Designing a minibinder against a Deinococcus PIN domain protein

How does a small protein grip a mostly helical surface where oily side chains lie among charged ones? It must shield the nonpolar groups from water while leaving the charges either solvated or paired. That is the problem posed by this site on a PIN domain-containing protein from Deinococcus.

The target sequence: MPEVPRLIPDINVLLSGLTSTKGPSFDLYQAAQQFEVMLVLSEQHFMELRQVLTYPAVLALGGGITPSDAFGLAVELYRVAEVVVHLEHYDWPSCPDPKDWYLLDLLMTSDADGIVSKDKHLLRLSDKLGIPVYEPRELVKLGII

The starting binder, 78 residues long: NLELILEVIKAVEEGKSPEEVLALIKQSPESPIDMFFNVFLMMIKESFGIPPPIVLDNVVDVRNLFFKEEDEERAANQ

In silico complex, binder last:
């Protein structure tokens, strides 16, 4: 059988997939739980997830997510994902937000099929540099999820 | 504290009871939730991203014990 797509979600896509009950980001996470796609993650993803899910402002807005829920979600995600620990680090002058550089480093280190993001700056890199960046909705339209 | 995080991982790997592991976690000035994440992230690093399923199950048991104890304390303080 052909290999499943290996996809790198940004933190917002990942958070949306973990906390929603419908939509393309939820569909992506469901596909990962069924091993129909492989989520490729780094240690930084888990550090970002920790910060987002455990900050009081996020907890207040997140529809009842507790710190225990946040850790449980991190463990469940770890069980289904391909996790890359040692990233090769590059300079990405065309990516203006250095917080996003780890996604590009991961893409290069893992040779994953693409990054999944709604961030217009990351999507613009696809147009300008040929870096494979997809919106979650595009994955649905392409039949990948 | 790196030494305590590694001690917790060793205890989990040796199959110490959830009570024993939680007692170690509580020695930290960090919250137990922060310690669960610290231990988890260190395990990811030490395993080169390949999860040790039995070790993860043991950490989840310790987390569950912690929240059971918090629920019991909340009920007692009502």
């Amino acid at each position: 059988m052909p290999e499943v797509p290996r996809l790198i979600p940004d933190i917002n896509v990942l958070l949306s997939g973990l906390t929603s009950t419908k939509g393309p980001s939820f569909d992506l996470y469901q596909a990962a739980q069924q091993f129909e796609v492989m989520l490729v993650l780094s240690e930084q993803h888990f550090m970002e997830l920790r910060q987002v899910l455990t900050y009081p402002a996020v907890l207040a807005l997140g529809g009842g997510i507790t710190p225990s829920d946040a850790f449980g979600l991190a463990v469940e995600l770890y069980r289904v994902a391909e996790v890359v620990v040692h990233l090769e680090h590059y300079d990405w002058p065309s990516c203006p937000d250095p917080k996003d550089w780890y996604l590009l480093d991961l893409l290069m280190t893992s040779d994953a099929d693409g990054i999944v993001s709604k961030d217009k700056h990351l999507l613009r890199l696809s147009d300008k540099l040929g870096i494979p960046v997809y919106e979650p909705r595009e994955l649905v339209k392409l039949g990948i999820i | 504290n790196l030494e305590l995080i590694l001690e917790v991982i060793k205890a989990v790997e040796e199959g110490k009871s959830p009570e024993e592991v939680l007692a170690l976690i509580k020695q930290s000035p960090e919250s137990p939730i922060d310690m669960f994440f610290n231990v988890f992230l260190m395990m990811i690093k030490e395993s080169f991203g390949i999860p040790p399923p039995i070790v993860l199950d043991n950490v989840v048991d310790v987390r569950n014990l912690f929240f059971k104890e918090e629920d019991e304390e909340r009920a007692a303080n009502q």

All structures and binding outcomes described here come from computational prediction, and none has been measured.

The binder initially meets the target mainly through its third and fourth helices and the loop between them. Each variant is made from the current lead and compared with it, beginning with the starting design.

What happens with F36->L/L41->P in the binder's third helix? The variant underperforms in silico and is set aside. In the lead, F36 rests against target F71, and L41 against target F46 and M47; the variant has no reliable bound arrangement. Proline may disrupt the helix, but the effects of the two mutations cannot be separated.

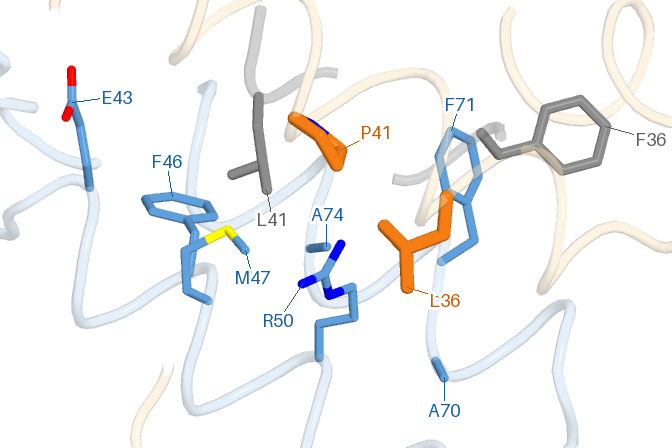
F36->L/L41->P near target F46, M47 and F71, with old side chains gray, new ones orange and target residues blue. The close-ups each come from a single predicted structure, whose polar contacts are dashed; some don't hold up in repeat predictions, and the text doesn't count them.

Does V59->F in the fourth helix make a difference? Predicted binding is about the same, so valine stays. Both side chains touch target F71, and the larger ring finds no additional partner.

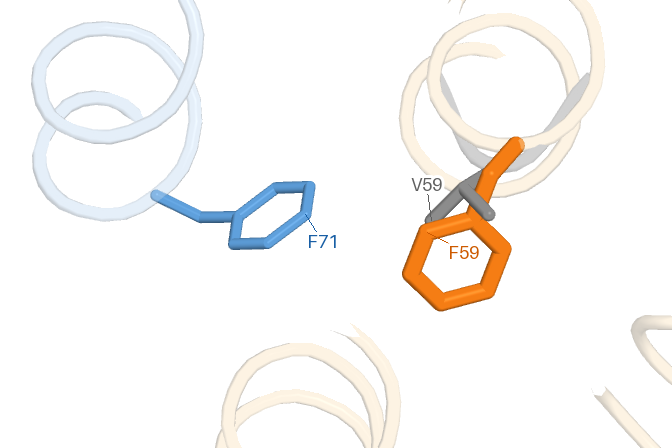
V59->F beside target F71.

What about D57->E, which lengthens an acid on the same helix? It performs on a par with the lead in silico and is not adopted. Either acid forms a salt bridge with target R79, suggesting that this pairing tolerates an extra carbon.

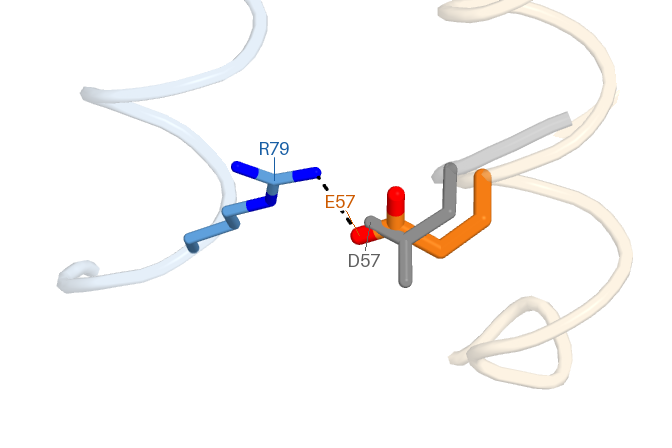
D57->E beside target R79.

How does F40->D/S47->H in the third helix fare? It is expected to be a weaker binder and is dropped. Binder F40 nestles among target F46, F71, A74, V75 and Y78, whereas S47 only grazes that tyrosine. The variant cannot be placed with confidence. Burying a charge in so oily a patch is the likely cost, although neither mutation is tested alone.

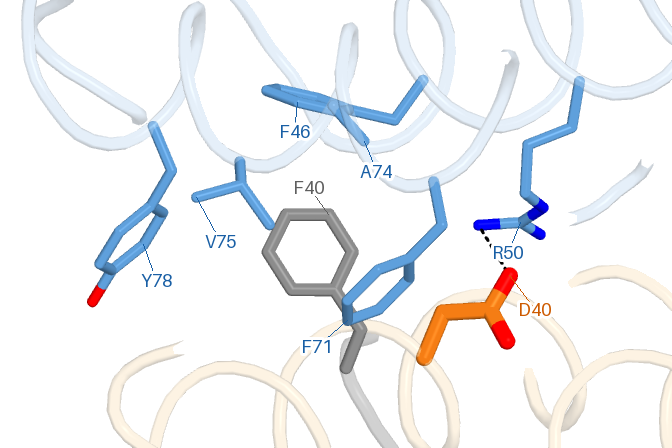
F40->D among target F46, F71, A74, V75 and Y78.

What does F37->W do on that helix? It outperforms the starting design by a wide margin in silico and becomes the current lead. Phenylalanine lies against target R50, A70, F71 and A74, and tryptophan keeps all of these but A70. The contacts alone do not explain the gain, though the broader indole ring may cover this surface more fully.

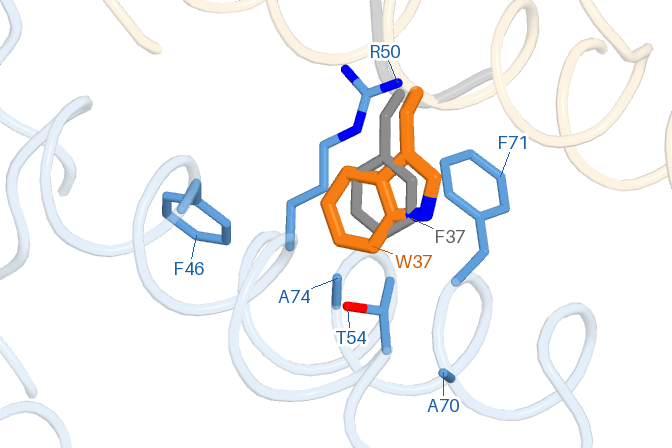
F37->W among target R50, A70, F71 and A74.

And F36->T next door? This mutation is predicted to destabilize the complex, so phenylalanine remains. Both residues reach target F71, but a small, polar threonine probably replaces ring-to-ring packing poorly, and it is less suited to a helix.

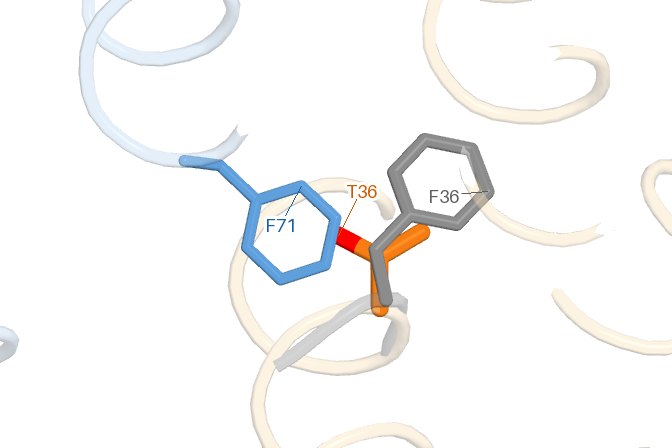
F36->T beside target F71.

What follows from R63->D, a charge reversal in the fourth helix? The variant is expected to be a much weaker binder and is discarded. Arginine hydrogen-bonds to the backbone of target S68 and leans on target F71, while aspartate merely brushes target T66 and S68. The binder shifts, separating its L56 from target Y78 and R79, and its V59 from target F71. A short acid may lack the necessary reach and be repelled by nearby target D69.

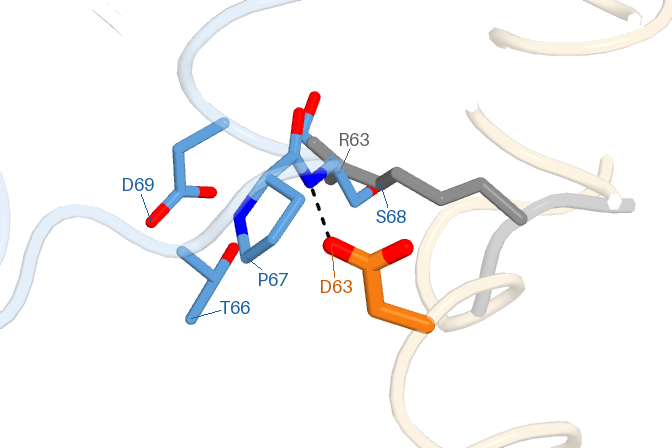
R63->D near target T66, S68 and D69, with the old binder laid onto the new pose.

How does the third helix respond to N38->Y/K45->H? The variant underperforms badly in silico, and the lead is unchanged. Binder N38 hydrogen-bonds to target R50 and binder K45 lies against target E43, but after mutation no trustworthy pose emerges. Crowding by tyrosine or loss of positive charge near the glutamate could each contribute.

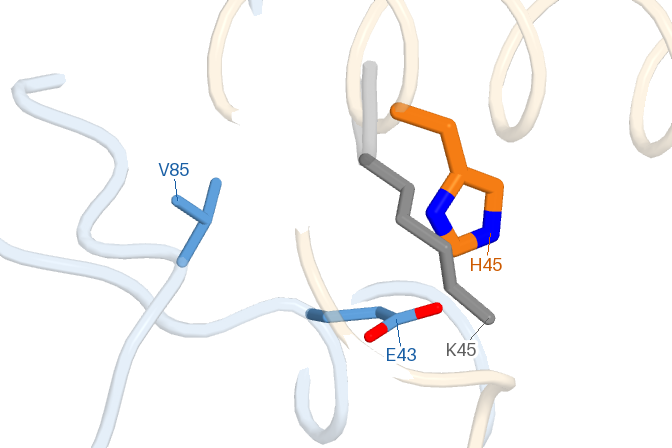
K45->H near target E43 and V85.

What is the effect of D34->H, early in the third helix? It is predicted to destabilize the complex and is not kept. Aspartate's salt bridge with target R50 gives way to a backbone hydrogen bond with that residue and contact with target T54. Binder W37 also gains target L49, yet these contacts apparently do not make up for the charge pair.

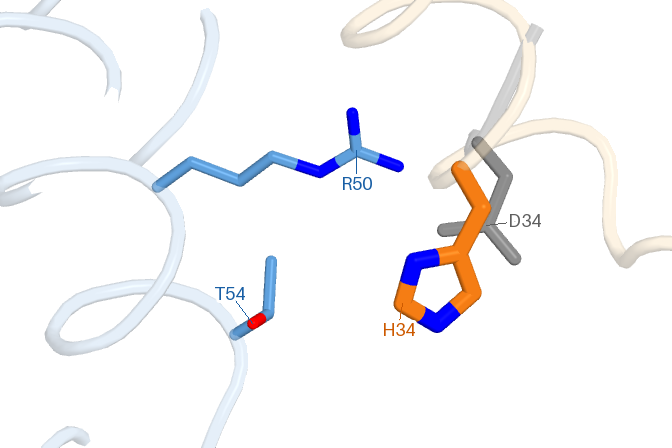
D34->H beside target R50 and T54.

How does F67->R in the fourth helix compare? It is expected to be a stronger binder, and R67 joins W37 in the current lead. Where phenylalanine rests on target S68, arginine forms a salt bridge with target D69, which plausibly suits this polar edge better. Binder I33 and R63 also gain packing against target S68, and W37 against target L49.

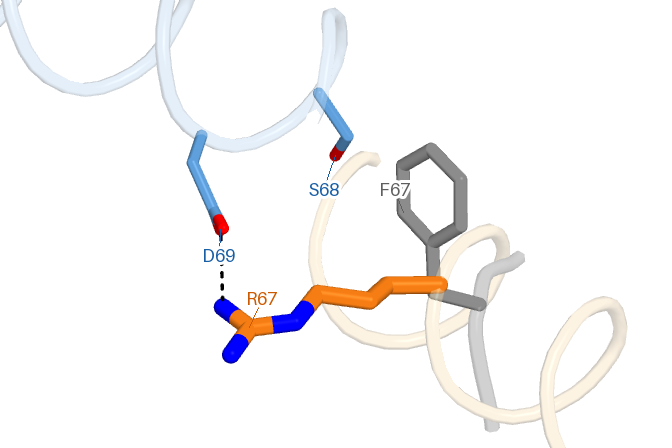
F67->R beside target S68 and D69.

What comes of L56->A in the same helix? It is predicted to destabilize the complex greatly, so leucine stays. Leucine spans target Y78 and R79, while alanine reaches only R79, and binder G49 loses its backbone hydrogen bond to Y78. New contacts from binder P52 to target Y78 and binder R63 to target G72 do not compensate. Leucine may help seat the neighboring loop against the tyrosine.

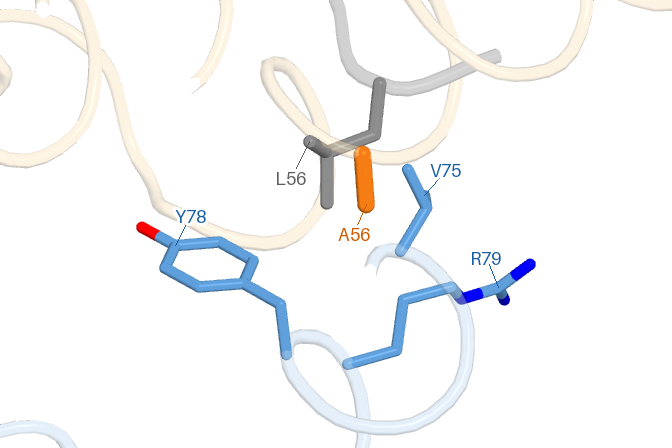
L56->A near target V75, Y78 and R79.

What if the third helix and the loop change together, in D34->Q/I50->F? The variant underperforms the lead severely in silico and is dropped. In the lead, D34 holds target R50 through a salt bridge and a backbone hydrogen bond, and I50 makes a backbone hydrogen bond with target Y78. The variant's placement is too uncertain to interpret. Losing the acid would fit the D34->H result, but the loop mutation may matter too.

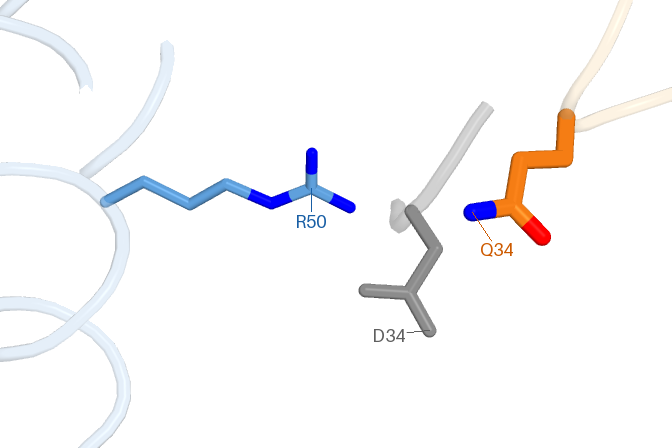
D34->Q beside target R50, with the variant laid onto the earlier design's pose.

Where does F48->G/R63->F, in the loop and fourth helix, leave the design? It outperforms the lead in silico, and both mutations are carried forward. Binder F48 touches target H86, whereas glycine has no lasting partner. Binder F63 retains arginine's packing against target S68 and F71 but gives up the hydrogen bond to S68 and a salt bridge with target D69. Binder V59 also leaves target F71. These losses do not explain the improvement; a freer loop or better aromatic packing might, but neither mutation can be credited alone.

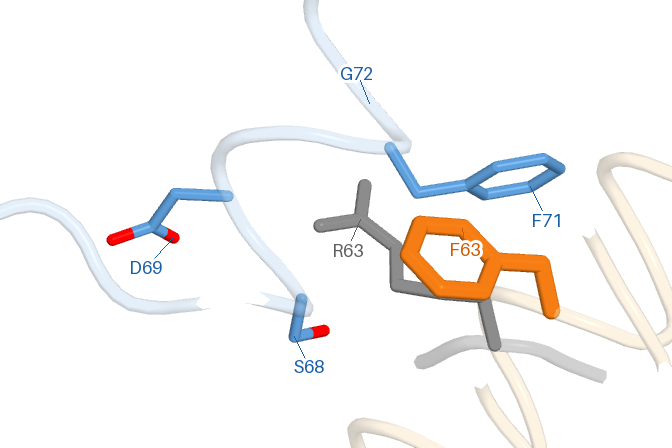
R63->F among target S68, D69, F71 and G72.

Does N38->S in the third helix matter? Predicted stability is essentially unchanged, and asparagine is retained. Serine likewise hydrogen-bonds to target R50. Binder D34 loses its salt bridge to that arginine without evident cost, so the bridge alone may not explain the preference for aspartate.

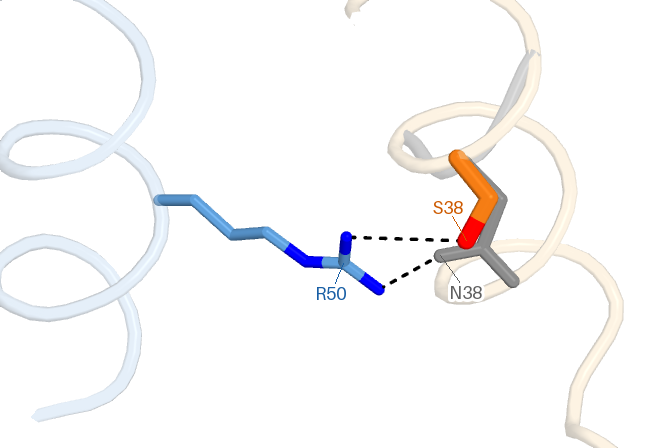
N38->S beside target R50.

What does P51->I do in the loop? It is predicted to stabilize the complex substantially, and the variant becomes the current lead. Isoleucine keeps proline's contact with target Y78 and adds a backbone hydrogen bond to it, while binder R67 gains contact with target S68. Unlike proline, isoleucine has a backbone NH to donate, which may account for the gain.

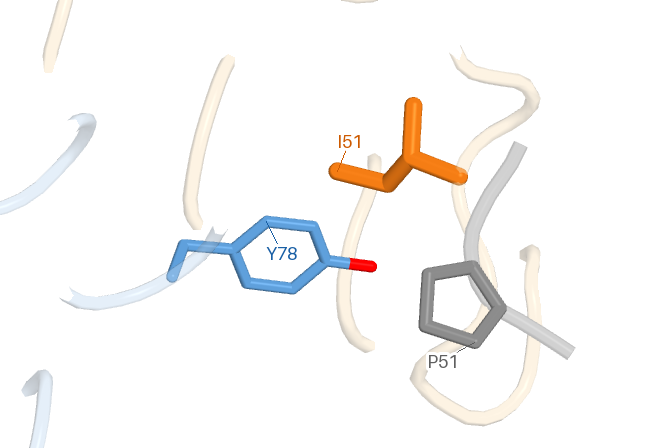
P51->I beside target Y78.

And N38->D, back in the third helix? It is expected to bind about as well as the lead, which stays as it is. The hydrogen bond to target R50 becomes a salt bridge. With binder D34 already paired to that arginine, a second acid may have little to add.

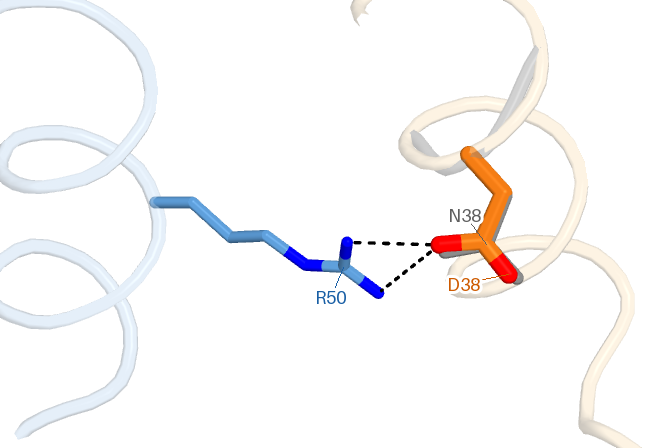
N38->D beside target R50.

The best design overall carries F37->W/F48->G/P51->I/R63->F/F67->R. It has a confidently modelled interface and is expected to be a much stronger binder than the start.

Its sequence: NLELILEVIKAVEEGKSPEEVLALIKQSPESPIDMFWNVFLMMIKESGGIIPPIVLDNVVDVFNLFRKEEDEERAANQ

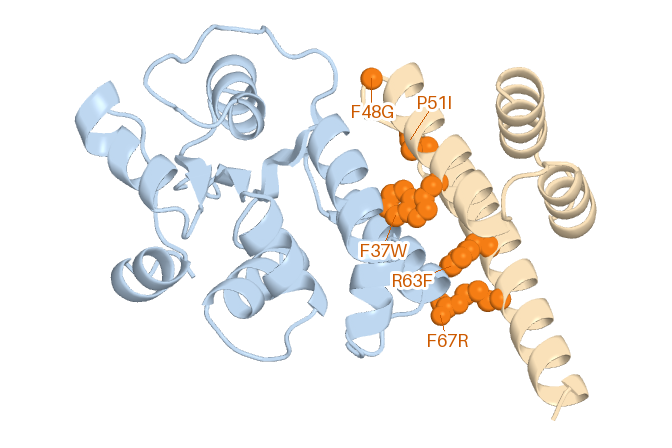
The final complex, with the target pale blue, the binder pale orange and side chains that differ from the start as orange spheres.

What, then, does this target want from a binder? The predictions favor large nonpolar side chains at the center: binder F36 against target F71, W37 across target R50, F71 and A74, and F40, L41 and I44 over the patch around target F46. Near target Y78, they favor leucine at binder position 56 and a loop that offers backbone hydrogen bonds, with isoleucine at 51. Binder position 63 does well with a side chain large enough to reach target F71, either arginine or, alongside G48, phenylalanine.

At the rim, the predictions favor complementary charges: binder D34 facing target R50, either acid at 57 facing target R79, and R67 facing target D69. Binder position 38 accepts asparagine, serine or aspartate. They argue against shrinking binder residues 36 or 56, replacing D34, or putting an acid at 63. Less certainly, because the evidence comes from paired mutations, they also disfavor a charge at 40, proline at 41, and tyrosine at 38 combined with histidine at 45.